A lysine sits on a helix in the core-binding domain of the tyrosine recombinase XerD from Rickettsia conorii. In our starting model, an antibody Fv surrounds it with two tyrosines, a leucine and a glutamate. The structures and binding effects we discuss may look convincing, but all are computed and none is measured.

Here is the target: MGFIAQFLEMLLAERALSKNSILSYKRDLFDFQNYLAKHKLSELNITTENIRDWIEYLASNDLQARSINRKISTIKSYYEFLI

And here is the starting antibody: VH: QVQLVQSGAEVKKPGSSVKVSCKASGYTFTKHYISWVRQAPGQGLEYLGYIFPRNGKTNYNDKFKGRVTITADKSTSTAYMELSSLRSEDTAVYYCAREPKLGGPDQEYVWGQGTMVTVSS VL: DVVMTQSPLSLPVTLGQPASISCRSSQSVLSGDGDTFLYWFQQRPGQSPRRLIYKASNRDSGVPDRFSGSGSGTDFTLKISRVEAEDVGVYYCMQARYFPQTFGQGTKLEIK

Structure prediction before any mutation:
Amino acid sequence: MGFIAQFLEMLLAERALSKNSILSYKRDLFDFQNYLAKHKLSELNITTENIRDWIEYLASNDLQARSINRKISTIKSYYEFLI
Amino acid sequence: QVQLVQSGAEVKKPGSSVKVSCKASGYTFTKHYISWVRQAPGQGLEYLGYIFPRNGKTNYNDKFKGRVTITADKSTSTAYMELSSLRSEDTAVYYCAREPKLGGPDQEYVWGQGTMVTVSS
Amino acid sequence: DVVMTQSPLSLPVTLGQPASISCRSSQSVLSGDGDTFLYWFQQRPGQSPRRLIYKASNRDSGVPDRFSGSGSGTDFTLKISRVEAEDVGVYYCMQARYFPQTFGQGTKLEIK
Repeated sequence: MGFIAQFLEMLLAERALSKNSILSYKRDLFDFQNYLAKHKLSELNITTENIRDWIEYLASNDLQARSINRKISTIKSYYEFLI
Repeated sequence: QVQLVQSGAEVKKPGSSVKVSCKASGYTFTKHYISWVRQAPGQGLEYLGYIFPRNGKTNYNDKFKGRVTITADKSTSTAYMELSSLRSEDTAVYYCAREPKLGGPDQEYVWGQGTMVTVSS
Repeated sequence: DVVMTQSPLSLPVTLGQPASISCRSSQSVLSGDGDTFLYWFQQRPGQSPRRLIYKASNRDSGVPDRFSGSGSGTDFTLKISRVEAEDVGVYYCMQARYFPQTFGQGTKLEIK
């Protein structure tokens, strides 16, 4: 079982989040994983520069600021869970 | 209409370097990765690496081990690939390509016309 | 690196008959959210490659509907329902989930 699956189970069981919220978190985390794979980056060795580059990538894809902010919040929550 | 126009054919001696240009038009240059792919005569396609023009970040196929350098000039919407320490096996057609975005609706993969680089003594 | 293996490498086909090309990856190119980073390209003689299929099964704009892609995970197929003369060329699968992006060896489609 991967860390993303453990995190999503935690959100569902312990935070009482809606199914739609869980699906949004799932999409954000897998989008992030796909970015990491394209850039040959490890999620356990992510640097501040890597996150900044990721945000610049999201902005270049015509995502609305609201969508970018949601993805950032998801990633922050995920890393808080891992620590 | 997205278009990538590459520089002309080159004939080079072993040990020298070549720099191929790729001028982009018809889209916002900083919003898409540009990748470089080569094809030796009668052979398949081989990925060299990419650049993200907005921030200049690159990634290179380890097979080329420091011989390839990819750059971009935002002011001219032009990407460049330089291959150094040329060998006869580097003889190939070199393509630049605009990659689709990773998320959202997929966009067209667009290739340049190719640049023949011949390495011979 | 993810190894992409195509079969057959040479595919002589009679005009109007179907053609099928297999592509197998050494590891899954399916993301956890269901996107499959598998692409098919056509390279006609003397031309640059042209993308036909993106994310395993979606045709690019302007690609005739006789082309279809299928598969998931590690096993993928490109089908041409009725081969036409303009279909002559080399077909490549490519994975784009993991860097470096890698191509299959190519399948040369010829009219016999």

Antibody residues carry HC or LC, for heavy or light chain, and are numbered sequentially along each chain; the others belong to the target. Our lysine is Lys38, followed by His39 and Lys40. Another helix presents Glu49, Asp53, Glu56, Tyr57 and Ser60. Each mutant is built from the best design so far, the incumbent, and compared with it.

We begin with LC Phe99→Arg, and predicted binding is reduced. The phenylalanine rests against target Lys40, while its backbone hydrogen-bonds to that of Ala37. The mutant has no reliable pose, so we can only infer that a positive charge beside a lysine is a poor substitute for a ring.

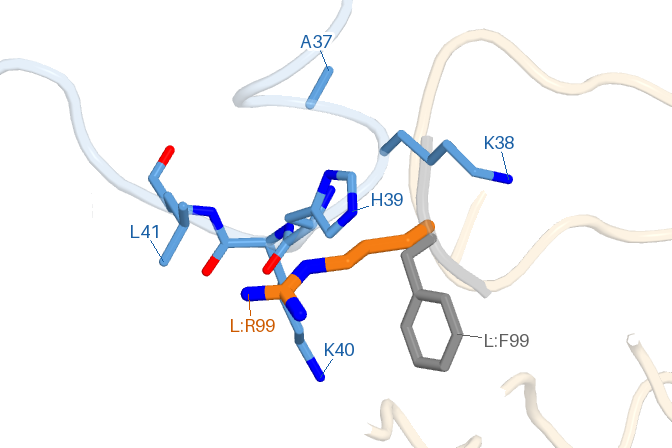
LC Phe99→Arg overlaid on the earlier pose, with the old side chain gray, the new one orange and target residues Ala37 to Leu41 blue. These views use one predicted model apiece and draw its polar contacts as dashes; a bond that most other predictions lack is treated as absent in the text.

HC Asn59→Leu scores above the starting design and becomes the incumbent. In this CDR-H2 position, a hydrogen bond to the backbone of target His39 gives way to packing against that residue, and HC Arg54 also comes into contact with Ser60. Nonpolar contact seems to be worth more here than the amide's bond.

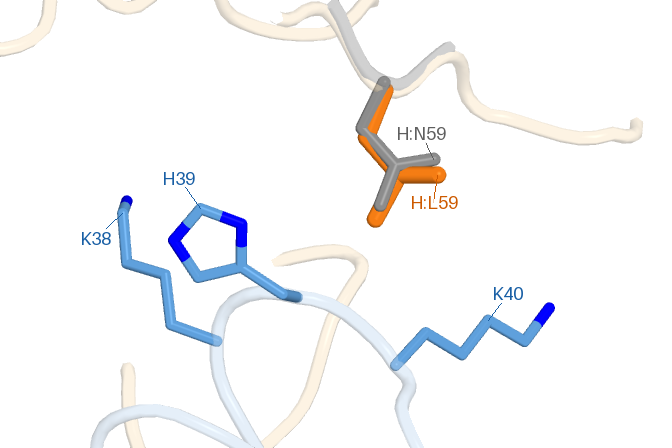
HC Asn59→Leu beside target Lys38, His39 and Lys40.

With HC Asn55→Tyr, in the same loop, the predicted effect is strongly negative. The asparagine hydrogen-bonds to target Glu56. A bulky ring may be hard to accommodate in its place, but the mutant's placement is too uncertain to tell us.

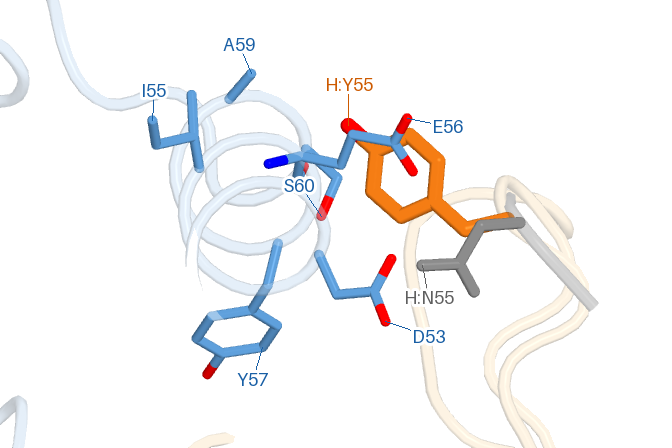
HC Asn55→Tyr superimposed on the earlier pose, near target Asp53, Glu56 and Tyr57.

Moving to CDR-H3, HC Glu99→Trp is expected to reduce affinity sharply. The glutamate forms a salt bridge with target Lys38. No dependable pose emerges for the tryptophan, which removes the lysine's charge partner and probably crowds it too.

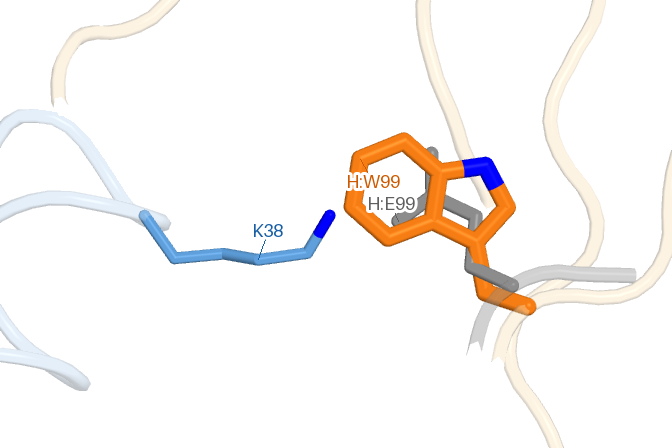
HC Glu99→Trp laid onto the earlier pose, with target Lys38.

LC Gly32→Tyr, in CDR-L1, scores below the incumbent. The glycine only grazes target Lys26 and Phe30, and the mutant cannot be placed with confidence, so the contacts offer no explanation. Perhaps the loop needs glycine's small size or backbone freedom.

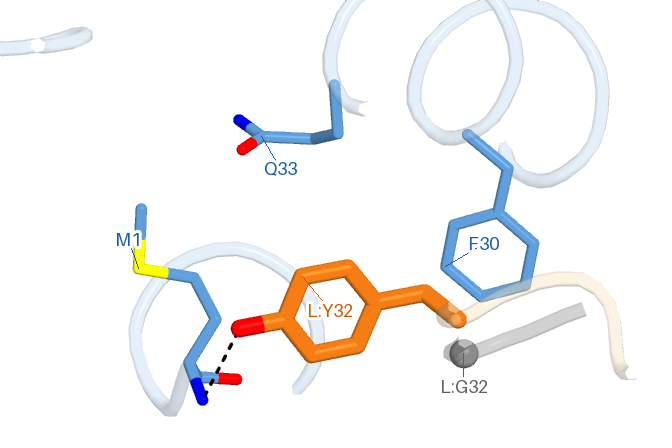
LC Gly32→Tyr with target Met1, Phe30 and Gln33.

What about HC Phe52→Trp? Predicted binding is reduced. In CDR-H2, the phenylalanine lies against target Tyr57 and Ser60, whereas tryptophan keeps only Ser60. HC Arg54 gains packing and a salt bridge with Glu56, but HC Asn55 loses its hydrogen bond there, and HC Leu102 loses Tyr35. The larger ring appears to unsettle its neighbours.

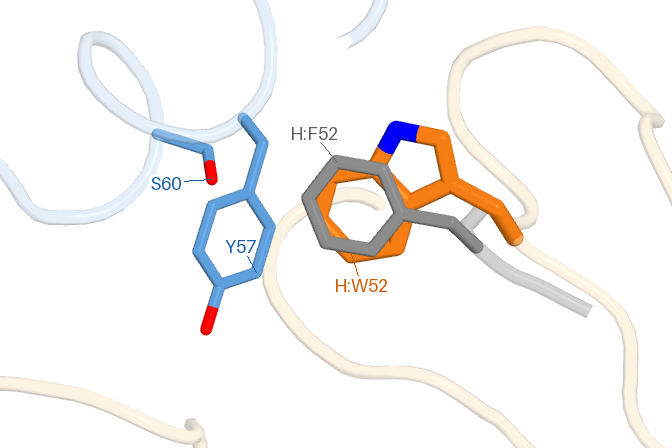
HC Phe52→Trp next to target Tyr57 and Ser60.

HC Tyr50→Gly scores far below the incumbent. Consider what this CDR-H2 tyrosine does: it presses against target Lys38 and His39, and hydrogen-bonds to both the lysine's backbone and the histidine. Glycine has no side chain to do that work, which plausibly explains why the mutant finds no convincing pose.

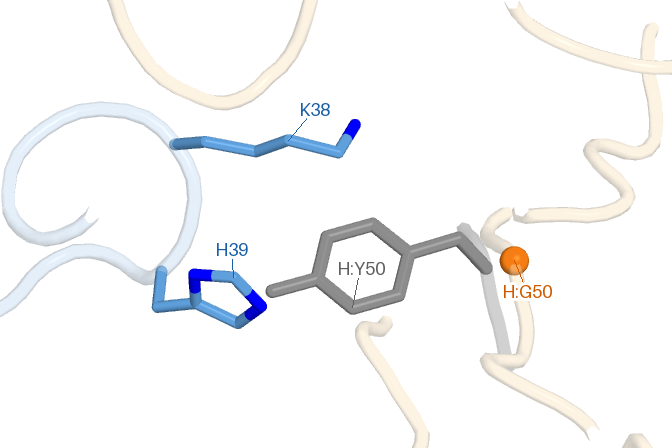
HC Tyr50→Gly with target Lys38 and His39.

For HC Tyr33→His, in CDR-H1, predicted binding is greatly reduced. The tyrosine spans target Lys38, His39 and Tyr57, with a hydrogen bond to His39. Histidine is also aromatic and polar, but may be too short to link the two helices. We have no trustworthy pose in which to check that.

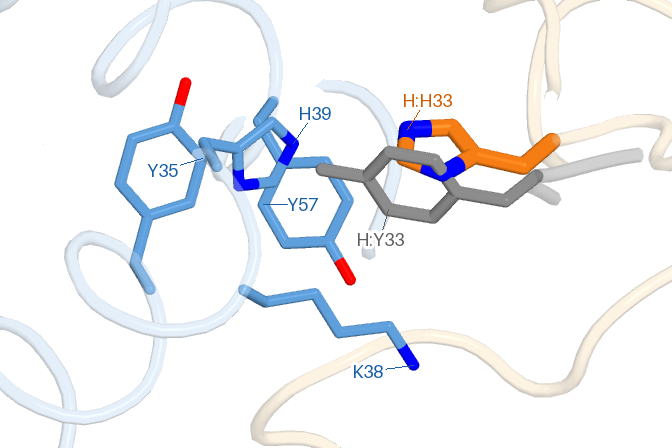
HC Tyr33→His among target Tyr35, Lys38, His39 and Tyr57.

Over in CDR-L3, LC Gln101→Glu is expected to enhance affinity, and it joins HC Leu59 in the incumbent. The glutamine merely brushes target Lys38; the glutamate forms a salt bridge with it. Elsewhere, HC Arg54 settles against Glu56. Since the two side chains have nearly the same shape, charge is the likely cause: Lys38 now has an acidic partner from each chain.

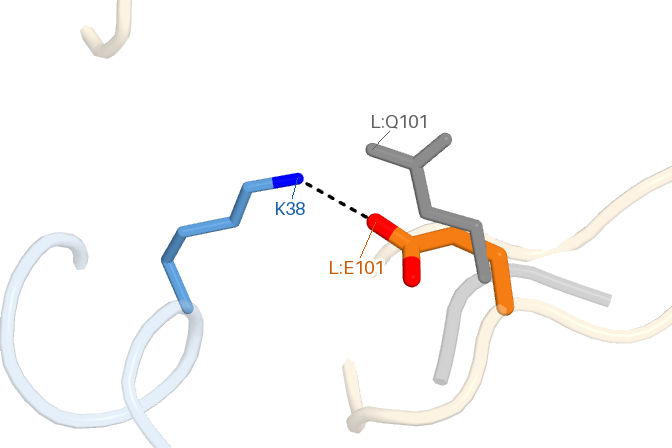
LC Gln101→Glu beside target Lys38.

HC Leu59→Val has a negative predicted effect. Valine retains the leucine's contact with target His39 and adds Lys40, but HC Tyr50 loses its hydrogen bond to His39. The shorter, beta-branched side chain may shift the local fit, so being nonpolar does not seem sufficient here.

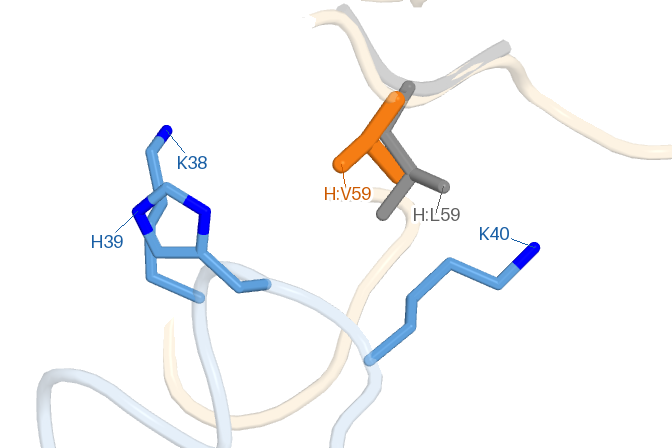
HC Leu59→Val near target Lys38, His39 and Lys40.

With HC Arg54→Tyr, predicted binding is improved, and we carry this mutation forward as well. Both side chains lie against target Glu56 and Ser60, and the backbone of HC Leu102 actually loses a hydrogen bond to Tyr57. The contacts therefore do not explain the gain, though a rigid ring might cover this helix surface at less cost than a flexible arginine.

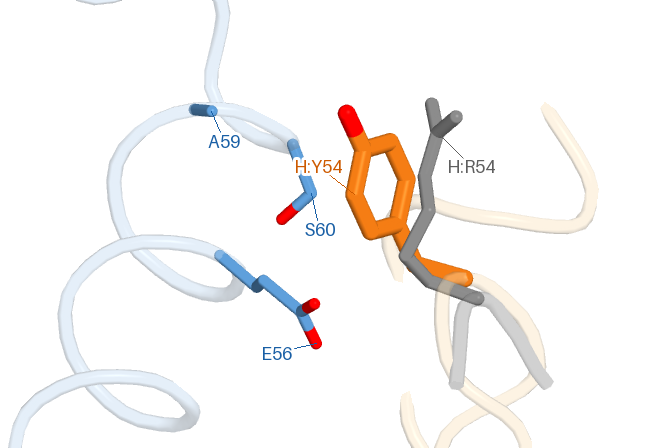
HC Arg54→Tyr alongside target Glu56, Ala59 and Ser60.

HC Asn55→Tyr returns, now with LC Glu101 and HC Tyr54 present, and scores below the incumbent. In place of the bond to target Glu56, the tyrosine hydrogen-bonds to Tyr35 and the Asp53 backbone, and touches Asp53, Glu56 and Tyr57. But HC Lys57 loses its salt bridge to Glu49 and its packing against Asp53, while HC Tyr50 loses its packing against His39. Those losses apparently outweigh the new contacts.

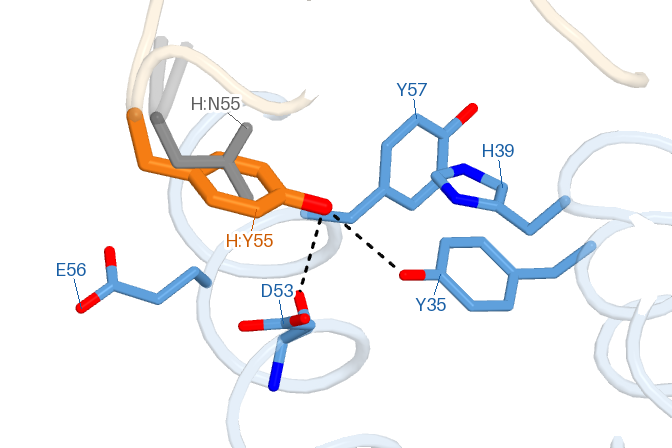
HC Asn55→Tyr among target Tyr35, His39, Asp53, Glu56 and Tyr57.

HC Gly103→Thr leaves predicted binding essentially unchanged, so the incumbent stays. This CDR-H3 glycine has no consistent contact with the target. Threonine reaches Asp31, and the bond from the HC Leu102 backbone to Tyr57 comes back, yet neither brings an evident benefit.

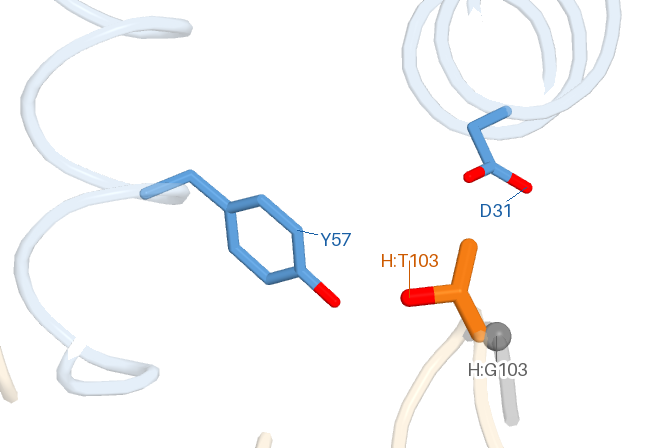
HC Gly103→Thr with target Asp31 and Tyr57.

For HC Tyr54→Asn, the predicted effect is negative. Asparagine keeps the contact with target Ser60 but gives up Glu56. Packing also disappears between HC Phe52 and Ser60, HC Lys57 and Asp53, and LC Phe99 and Lys40, although HC Lys101 meets Asn61 and HC Leu102 regains its bond to Tyr57. This suggests that the ring's broad coverage matters.

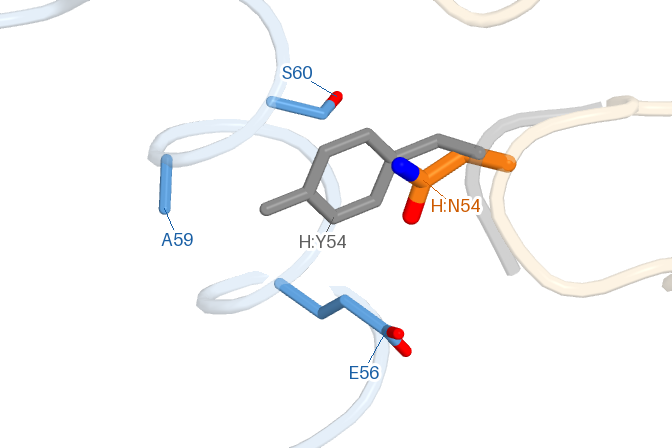
HC Tyr54→Asn near target Glu56, Ala59 and Ser60.

LC Phe99→Tyr is expected to reduce affinity. Either ring rests on target Lys40, but the surroundings change. HC Tyr50 and HC Leu59 lose their packing against His39, the leucine moving to Lys40, and LC Asp33 trades Phe30 for Gly2. HC Leu102 again recovers its bond to Tyr57. One added hydroxyl seems enough to loosen the fit around His39.

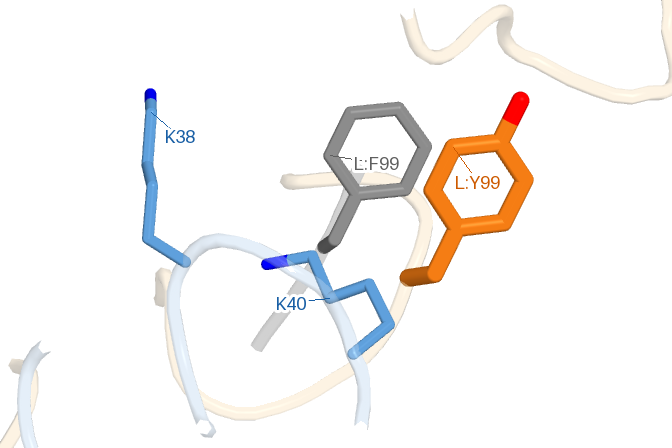
LC Phe99→Tyr with target Lys38 and Lys40.

HC Glu99→Gln scores below the incumbent. The salt bridge to target Lys38 becomes a hydrogen bond. With size and contact preserved, we can infer that the charge itself counts, even with LC Glu101 already engaging the lysine.

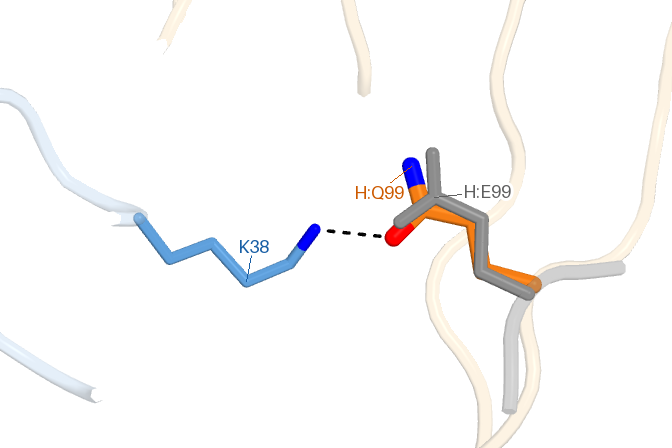
HC Glu99→Gln beside target Lys38.

The best design, then, carries HC Asn59→Leu, HC Arg54→Tyr and LC Gln101→Glu. Its predicted binding is greatly improved over the start, although the interface is modelled with only moderate confidence.

Here is its sequence: VH: QVQLVQSGAEVKKPGSSVKVSCKASGYTFTKHYISWVRQAPGQGLEYLGYIFPYNGKTLYNDKFKGRVTITADKSTSTAYMELSSLRSEDTAVYYCAREPKLGGPDQEYVWGQGTMVTVSS VL: DVVMTQSPLSLPVTLGQPASISCRSSQSVLSGDGDTFLYWFQQRPGQSPRRLIYKASNRDSGVPDRFSGSGSGTDFTLKISRVEAEDVGVYYCMQARYFPETFGQGTKLEIK

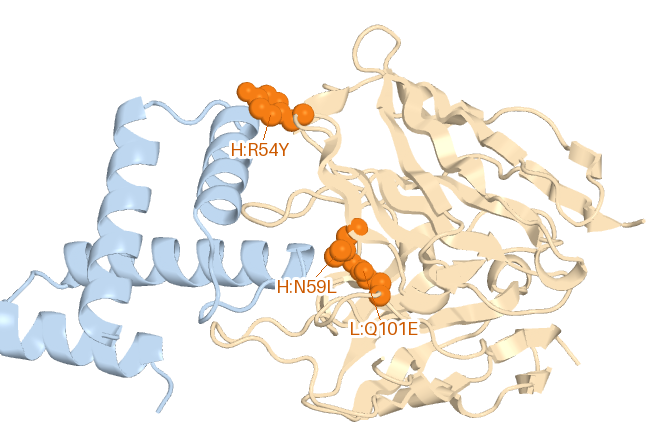
The final complex, with the target pale blue, the antibody pale orange, and HC Tyr54, HC Leu59 and LC Glu101 as orange spheres.

So what does this target want from a binder? The predictions favor meeting Lys38 with carboxylates from both HC Glu99 and LC Glu101; glutamine does less well at either position. They favor tyrosines at HC 33 and HC 50 to enclose Lys38 and hydrogen-bond to His39, supported by HC Leu59 against His39 and LC Phe99 against Lys40. HC Leu102 packs among Tyr35, Lys38 and Tyr57, though no mutant tests it.

Along the other helix, they favor HC Phe52 on Tyr57 and Ser60, HC Tyr54 across Glu56 and Ser60, and the small, polar HC Asn55 bonding to Glu56. HC Lys57, also untested, pairs with Glu49 and Asp53.

They argue against larger rings at HC 52, HC 55, HC 99 and LC 32, against shortening the side chains at HC 33, 50, 54 and 59, and against a positive charge or a hydroxyl at LC 99. Above all, be wary of a new contact that disturbs the arrangement around Lys38 and His39: in these models, that trade does not pay.